Nanobody edits against a DUF1659 protein from Anaerovibrio lipolyticus

The target was a DUF1659 domain-containing protein from Anaerovibrio lipolyticus, possibly a single domain of the full protein, and the binder was a nanobody (VHH). Nothing was tested at the bench: the structures and all effects on binding are a model's predictions.

Target sequence: MVNRTVVSSALKFGFETEEEKNGQPVIETKTISNMNGLASDEDFQAVAGEIAPLYNKIPDIVYRVDTVALEAA

Starting nanobody: QVQLQESGGGLVQAGGSLRLSCATSTHISSFKYMAWFRQAPGKEREFVAVLRLKRDKTDYANSVKNRFTISRDNAKNTVYLQMNSLKPEDTAVYYCAAARIVGNWDNEELYRNWGQGTQVTVSS

Predicted starting complex, target first:
């Protein structure tokens, strides 16, 4: 049995640029750190909707980024 | 739920042409990418072509470059794949797919919406 602990959580917005690298689109990101890692994905999406207008652009993708520590039980 | 429906598949001689259509139940401009994938018997599904809708930019798998052209008709909510100079190795089921997020456009996992597929058979 492996225990999981969310040690940090962030909300990240991606904005597709006109640039490419290795044949794939370059995506610029803006990160909101210190999110509650126990909050639901629905709560993350709701917060994203409140914050995204501050960038004066519609995000092309929204990420939830969790850093998870693993330990054997 | 978005519906994607492919049409235009069939049997064609090597060197011939076909045009596939993918009709959507919503405005195609609501997507970030529309793409074609294909799966030959006994093989994994592979990327064929993508249309990045915001900038109207296209990209292709190397195996089809300069032979296939992806395009769109917004009024008909339809994306096309014009396939020219067809080869027997192009024989496959062709799937239309749509993504509402951006990323590596040749990654199947990006695409939440898929059609049922249309068979293309190229005889020698």

Residues are numbered sequentially along each chain, not by an antibody scheme. The site on the target was markedly acidic. Strands supplied Glu16, Ile27, Asp60 and Ile61, while loops supplied Thr17, Glu18, Glu19, Glu20, Gly23, Gln24, Pro25 and Pro59. At the outset, the binder's CDR1 met Glu16 and Asp60, its CDR2 faced the stretch from Glu16 to Glu20, and its CDR3 reached from Ile61 across to Gln24 and Pro25. Each mutant was made from the current lead, initially the starting nanobody, and compared with it.

1. As a result of p.Ile101Asn, predicted affinity for the target fell. The binder's Ile101, in CDR3, had rested against target Ile61, and asparagine still touched that residue. A polar amide is probably a poorer partner for a hydrocarbon side chain than another isoleucine is. The edit was dropped.

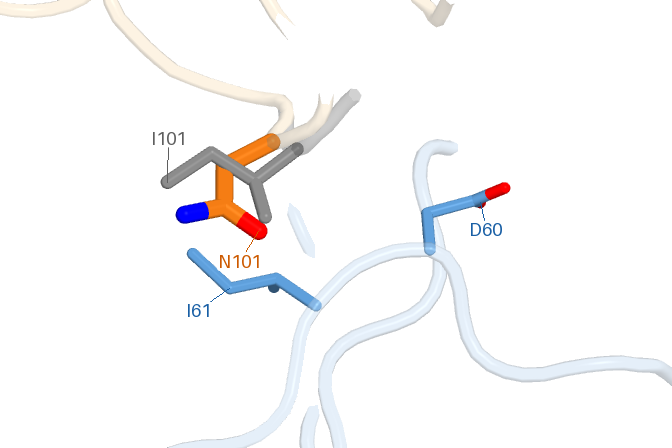
The p.Ile101Asn edit beside target Asp60 and Ile61, with the old side chain in gray, the new one in orange and target residues in blue. Here and below, any dashes link polar atoms that lie close in one sampled model; the discussion ignores those that don't recur across predictions.

2. The p.Lys57Trp mutant fell far short of the current lead in predicted binding and was discarded. Lys57, in the binder's CDR2, had formed a salt bridge with target Glu20. The mutant could not be placed on the target with confidence, so its contacts cannot be read. A bulky indole may be hard to accommodate beside this acidic loop, but that is conjecture.

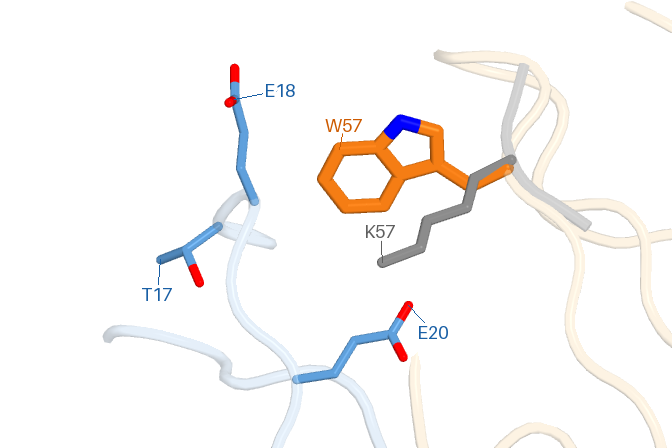
The p.Lys57Trp edit with target Thr17, Glu18 and Glu20.

3. Our calculations indicated that p.Ile101Met disfavored complex formation. Methionine kept the contact with target Ile61 and is itself hydrophobic, so the contacts alone did not explain the loss. Its flexible, unbranched chain may fit less snugly than isoleucine, which stayed in place.

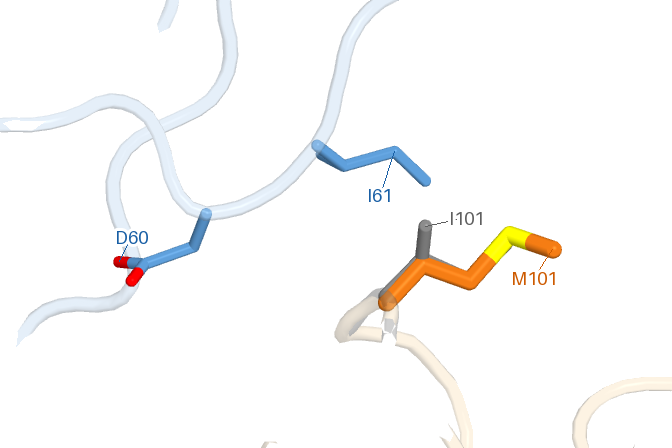
The p.Ile101Met edit near target Asp60 and Ile61.

4. In the binder's CDR2, p.Arg52His weakened predicted binding and was not kept. Arg52 had formed salt bridges with target Glu16 and Glu20, whereas the shorter, largely neutral histidine only grazed Glu16. Binder Arg55 switched its pairing from Glu18 to Glu20, and binder Trp105 lost contact with target Gly23. Arginine's reach and charge seemed to matter here.

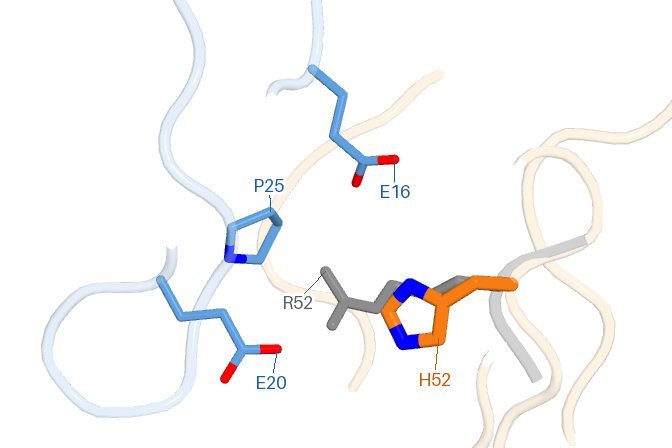
The p.Arg52His edit with target Glu16, Glu20 and Pro25.

5. With p.Trp105Phe, predicted affinity rose, and this mutant became the current lead. Trp105, in the binder's CDR3, had lain against target Gly23, Gln24 and Pro25, with a backbone hydrogen bond to Gln24. Phenylalanine kept that bond and the packing against Gln24 and Pro25, but left Gly23. No new contact accounted for the gain; the smaller ring may simply sit more comfortably on the loop.

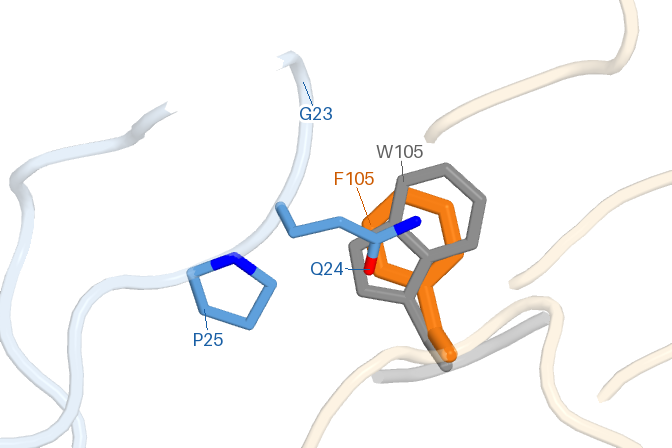
The p.Trp105Phe edit against target Gly23, Gln24 and Pro25.

6. The p.Arg55Phe mutant outperformed the current lead in predicted binding and replaced it, carrying Phe105 along. The binder's Arg55, in CDR2, had made salt bridges with target Glu16 and Glu18, hydrogen-bonded to the Glu16 backbone and leaned on Thr17 and Glu18. Phenylalanine gave up the polar interactions and lay across Glu16, Thr17 and Glu18. Meanwhile, binder Arg52 gained hydrogen bonds to the backbone of Thr17 and Glu18, and binder Lys54 gained one to the backbone of Glu16. The ring plausibly covered the nonpolar parts of these residues while letting its neighbors settle against the main chain. Even an acidic surface need not reward every arginine.

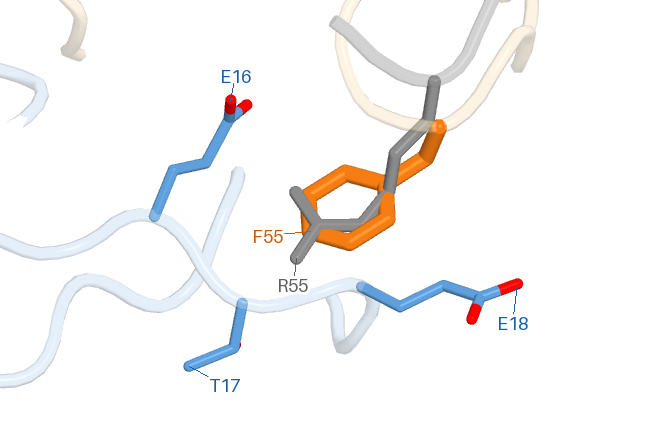
The p.Arg55Phe edit alongside target Glu16, Thr17 and Glu18.

7. Our calculations showed p.Ile101Ala to be unfavorable for the complex, and it was set aside. Alanine's methyl group scarcely reached target Ile61, where the binder's isoleucine had been in firm contact. The likely cost was lost hydrophobic packing.

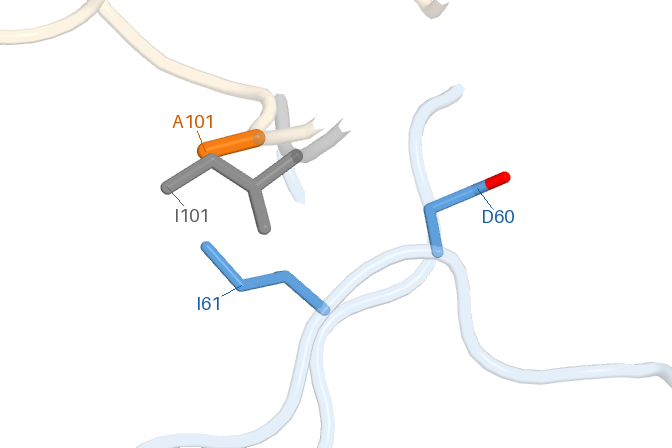
The p.Ile101Ala edit near target Asp60 and Ile61.

8. In CDR3 of the binder, p.Arg100Thr left predicted binding about as it was, and the current lead stood. Arginine and threonine alike made only glancing contact with target Asp60. A positive charge at this edge of the interface apparently contributed little.

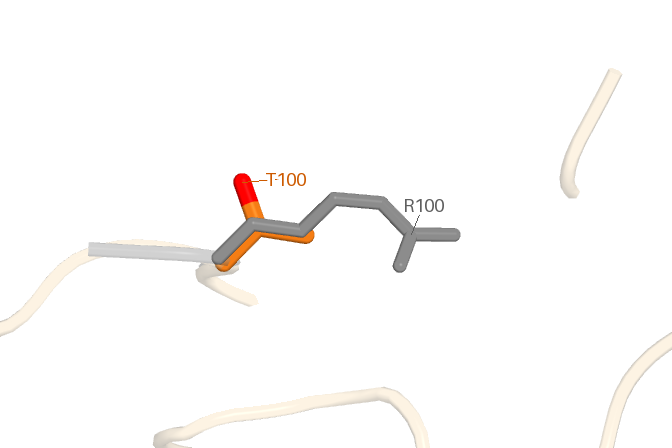
The p.Arg100Thr edit, with no target residue close enough to be drawn.

9. With p.Gly103Ser, predicted affinity was neither gained nor lost to any clear degree. This CDR3 position of the binder brushed target Gln24, Pro25 and Ile27 both before and after. There seemed to be room for a small side chain but little for its hydroxyl to do, and glycine was retained.

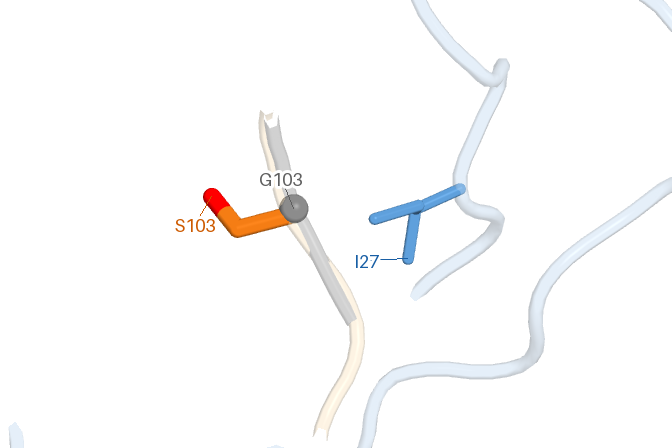
The p.Gly103Ser edit near target Ile27.

10. The p.Tyr33Arg mutant underperformed the current lead in predicted binding and was rejected. Tyr33, in the binder's CDR1, had both hydrogen-bonded to target Glu16 and packed against it. Arginine offered a salt bridge instead, and binder Lys54 gained contact with target Asp60, but binder Arg52 lost its hydrogen bonds to the Thr17 and Glu18 backbone. A further positive charge at Glu16 may have unsettled Arg52, at a price the new ion pair did not repay.

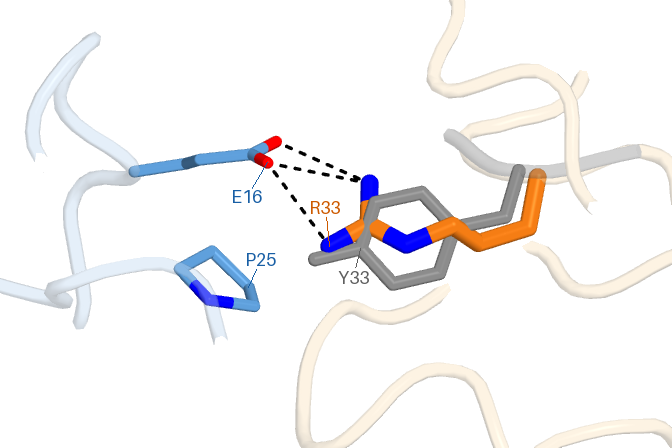
The p.Tyr33Arg edit with target Glu16 and Pro25.

11. Our calculations indicated that p.Phe105Ile was roughly neutral toward complex formation, so phenylalanine stayed. Isoleucine in the binder preserved the backbone hydrogen bond to target Gln24 and the contact with Pro25, though it no longer packed against Gln24. An aromatic ring thus looked dispensable, with a medium-sized hydrophobic group on the proline apparently enough.

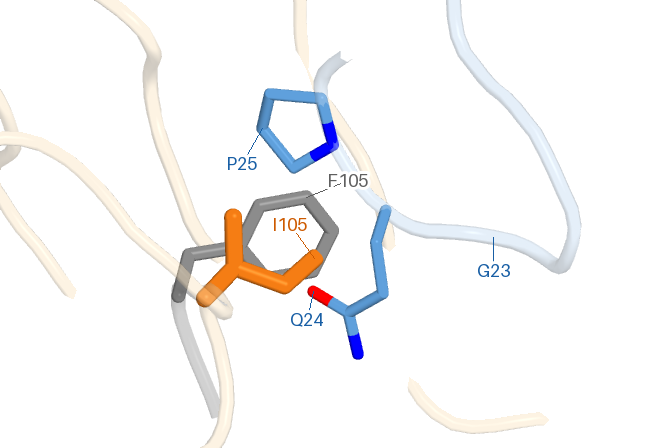
The p.Phe105Ile edit against target Gly23, Gln24 and Pro25.

12. Introducing p.Ile101Glu into the binder weakened predicted binding, and it was not carried forward. Glutamate only skimmed target Ile61 and Tyr63, in place of isoleucine's close contact with Ile61. Binder Val102 also came away from Ile61, and binder Arg52 lost its bond to the Glu18 backbone, although binder Lys54 gained contact with target Asp60. A carboxylate probably suits neither the hydrophobic partner nor the acidic surroundings. Together with asparagine, methionine and alanine, this suggested that both the shape and the nonpolar character of isoleucine mattered.

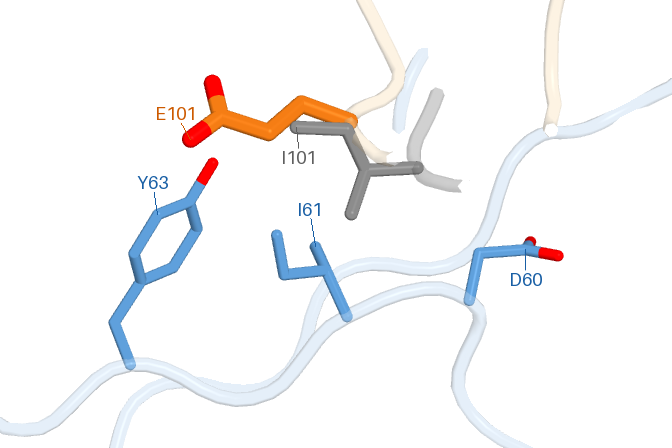
The p.Ile101Glu edit with target Asp60, Ile61 and Tyr63.

13. As a result of p.Val102Ile, predicted affinity declined, and valine was kept. Both side chains at this CDR3 position of the binder nestled among target Glu16, Ile27, Asp60 and Ile61, so the contacts gave no direct explanation. Valine may already fill the space, leaving little room for another carbon.

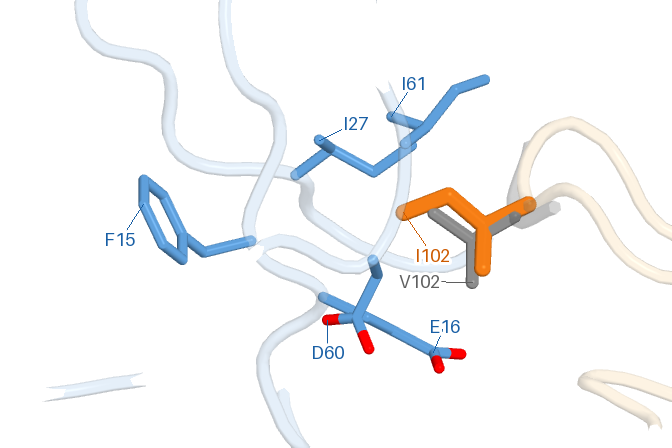
The p.Val102Ile edit among target Phe15, Glu16, Ile27, Asp60 and Ile61.

14. The p.Lys57Asn mutant about matched the current lead in predicted binding and did not displace it. In the current lead, binder Lys57 lay against target Glu18 and no longer paired with Glu20; asparagine touched both only lightly. The charge therefore seemed unnecessary here. The earlier result with tryptophan may have reflected its bulk, although that edit was made in a different background.

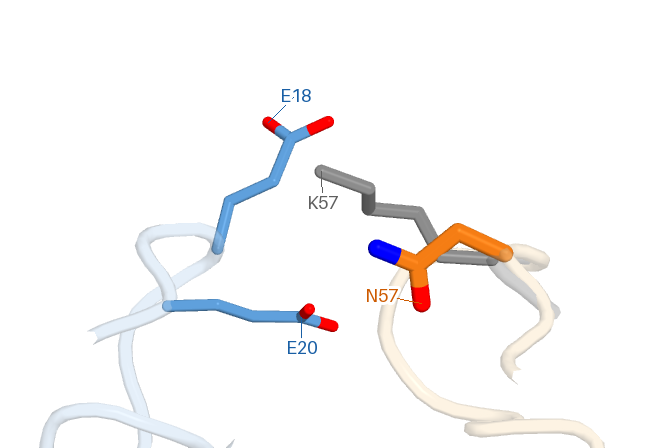
The p.Lys57Asn edit near target Glu18 and Glu20.

15. Our calculations indicated that p.Arg52Ile worked against complex formation, and arginine remained. The binder's Arg52 had been bridging target Glu16 and Glu20, hydrogen-bonding to the Thr17 and Glu18 backbone and resting against Pro25. Isoleucine kept only a faint contact with Glu16. Binder Lys57 took up a salt bridge with Glu20, evidently without making up the difference. As with histidine, a shorter side chain lacking a firm positive charge seemed unable to tie this loop down.

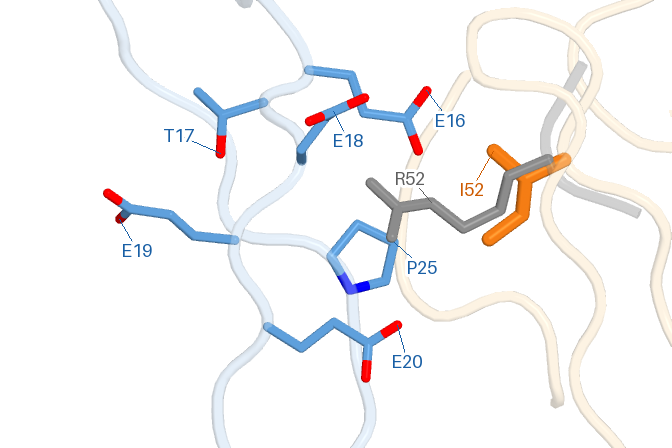
The p.Arg52Ile edit with target Glu16, Thr17, Glu18, Glu19, Glu20 and Pro25.

16. In the binder's CDR2, p.Asp59Thr left predicted binding essentially unchanged and was not adopted. Asp59 had sat close to the like charge of target Glu20, whereas threonine hydrogen-bonded to Glu20 and packed against it. Binder Phe105 gained contact with target Glu20 and Gly23, and binder Arg52 traded its packing against Pro25 for packing against Glu18. These seemingly favorable contacts do not explain the flat outcome; perhaps solvent already screened the repulsion.

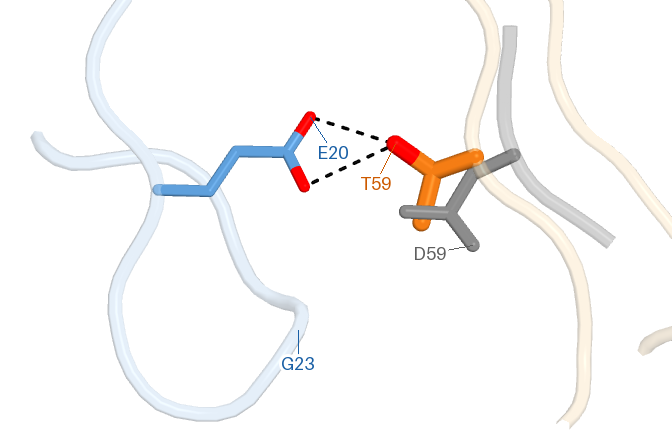
The p.Asp59Thr edit beside target Glu20 and Gly23.

The best design overall was p.Arg55Phe + p.Trp105Phe. Its predicted binding was far better than that of the starting nanobody, though the modelled interface was only moderately confident.

Final nanobody: QVQLQESGGGLVQAGGSLRLSCATSTHISSFKYMAWFRQAPGKEREFVAVLRLKFDKTDYANSVKNRFTISRDNAKNTVYLQMNSLKPEDTAVYYCAAARIVGNFDNEELYRNWGQGTQVTVSS

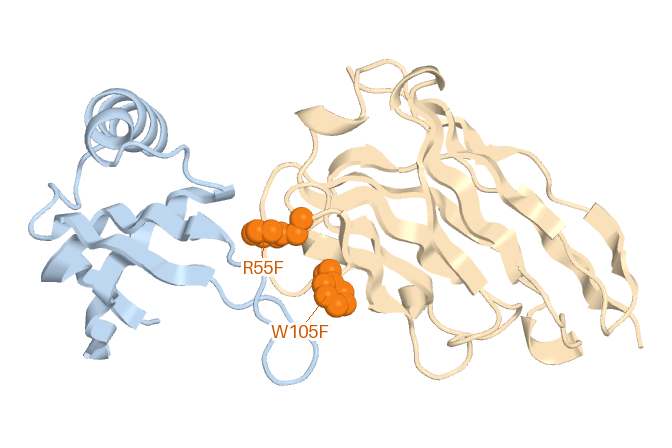
The whole final complex, with the target in pale blue, the binder in pale orange and the side chains that differ from the start as orange spheres.

Against this target, the predictions favored a well-placed positive charge supported by closely fitting nonpolar side chains. On the acidic stretch, they favored arginine at binder position 52 to join target Glu16 and Glu20 and bond to the intervening backbone, tyrosine at 33 against Glu16, and phenylalanine at 55 across Glu16 to Glu18. In CDR3, they favored isoleucine at 101 against target Ile61, valine at 102 between Ile27 and Ile61, and a medium-sized hydrophobic residue at 105, phenylalanine or isoleucine, on Pro25. Binder Lys32 and Lys54 paired with target Asp60, and binder Asn104 and Asp106 met Gln24, but these were never varied, so their importance is untested. Binder positions 57, 59, 100 and 103 accepted small polar residues without clear gain. The predictions argued against shortening Arg52, reshaping Ile101, enlarging Val102, using tryptophan at 57 or 105, and placing arginine at 33 or 55 merely because the target is acidic.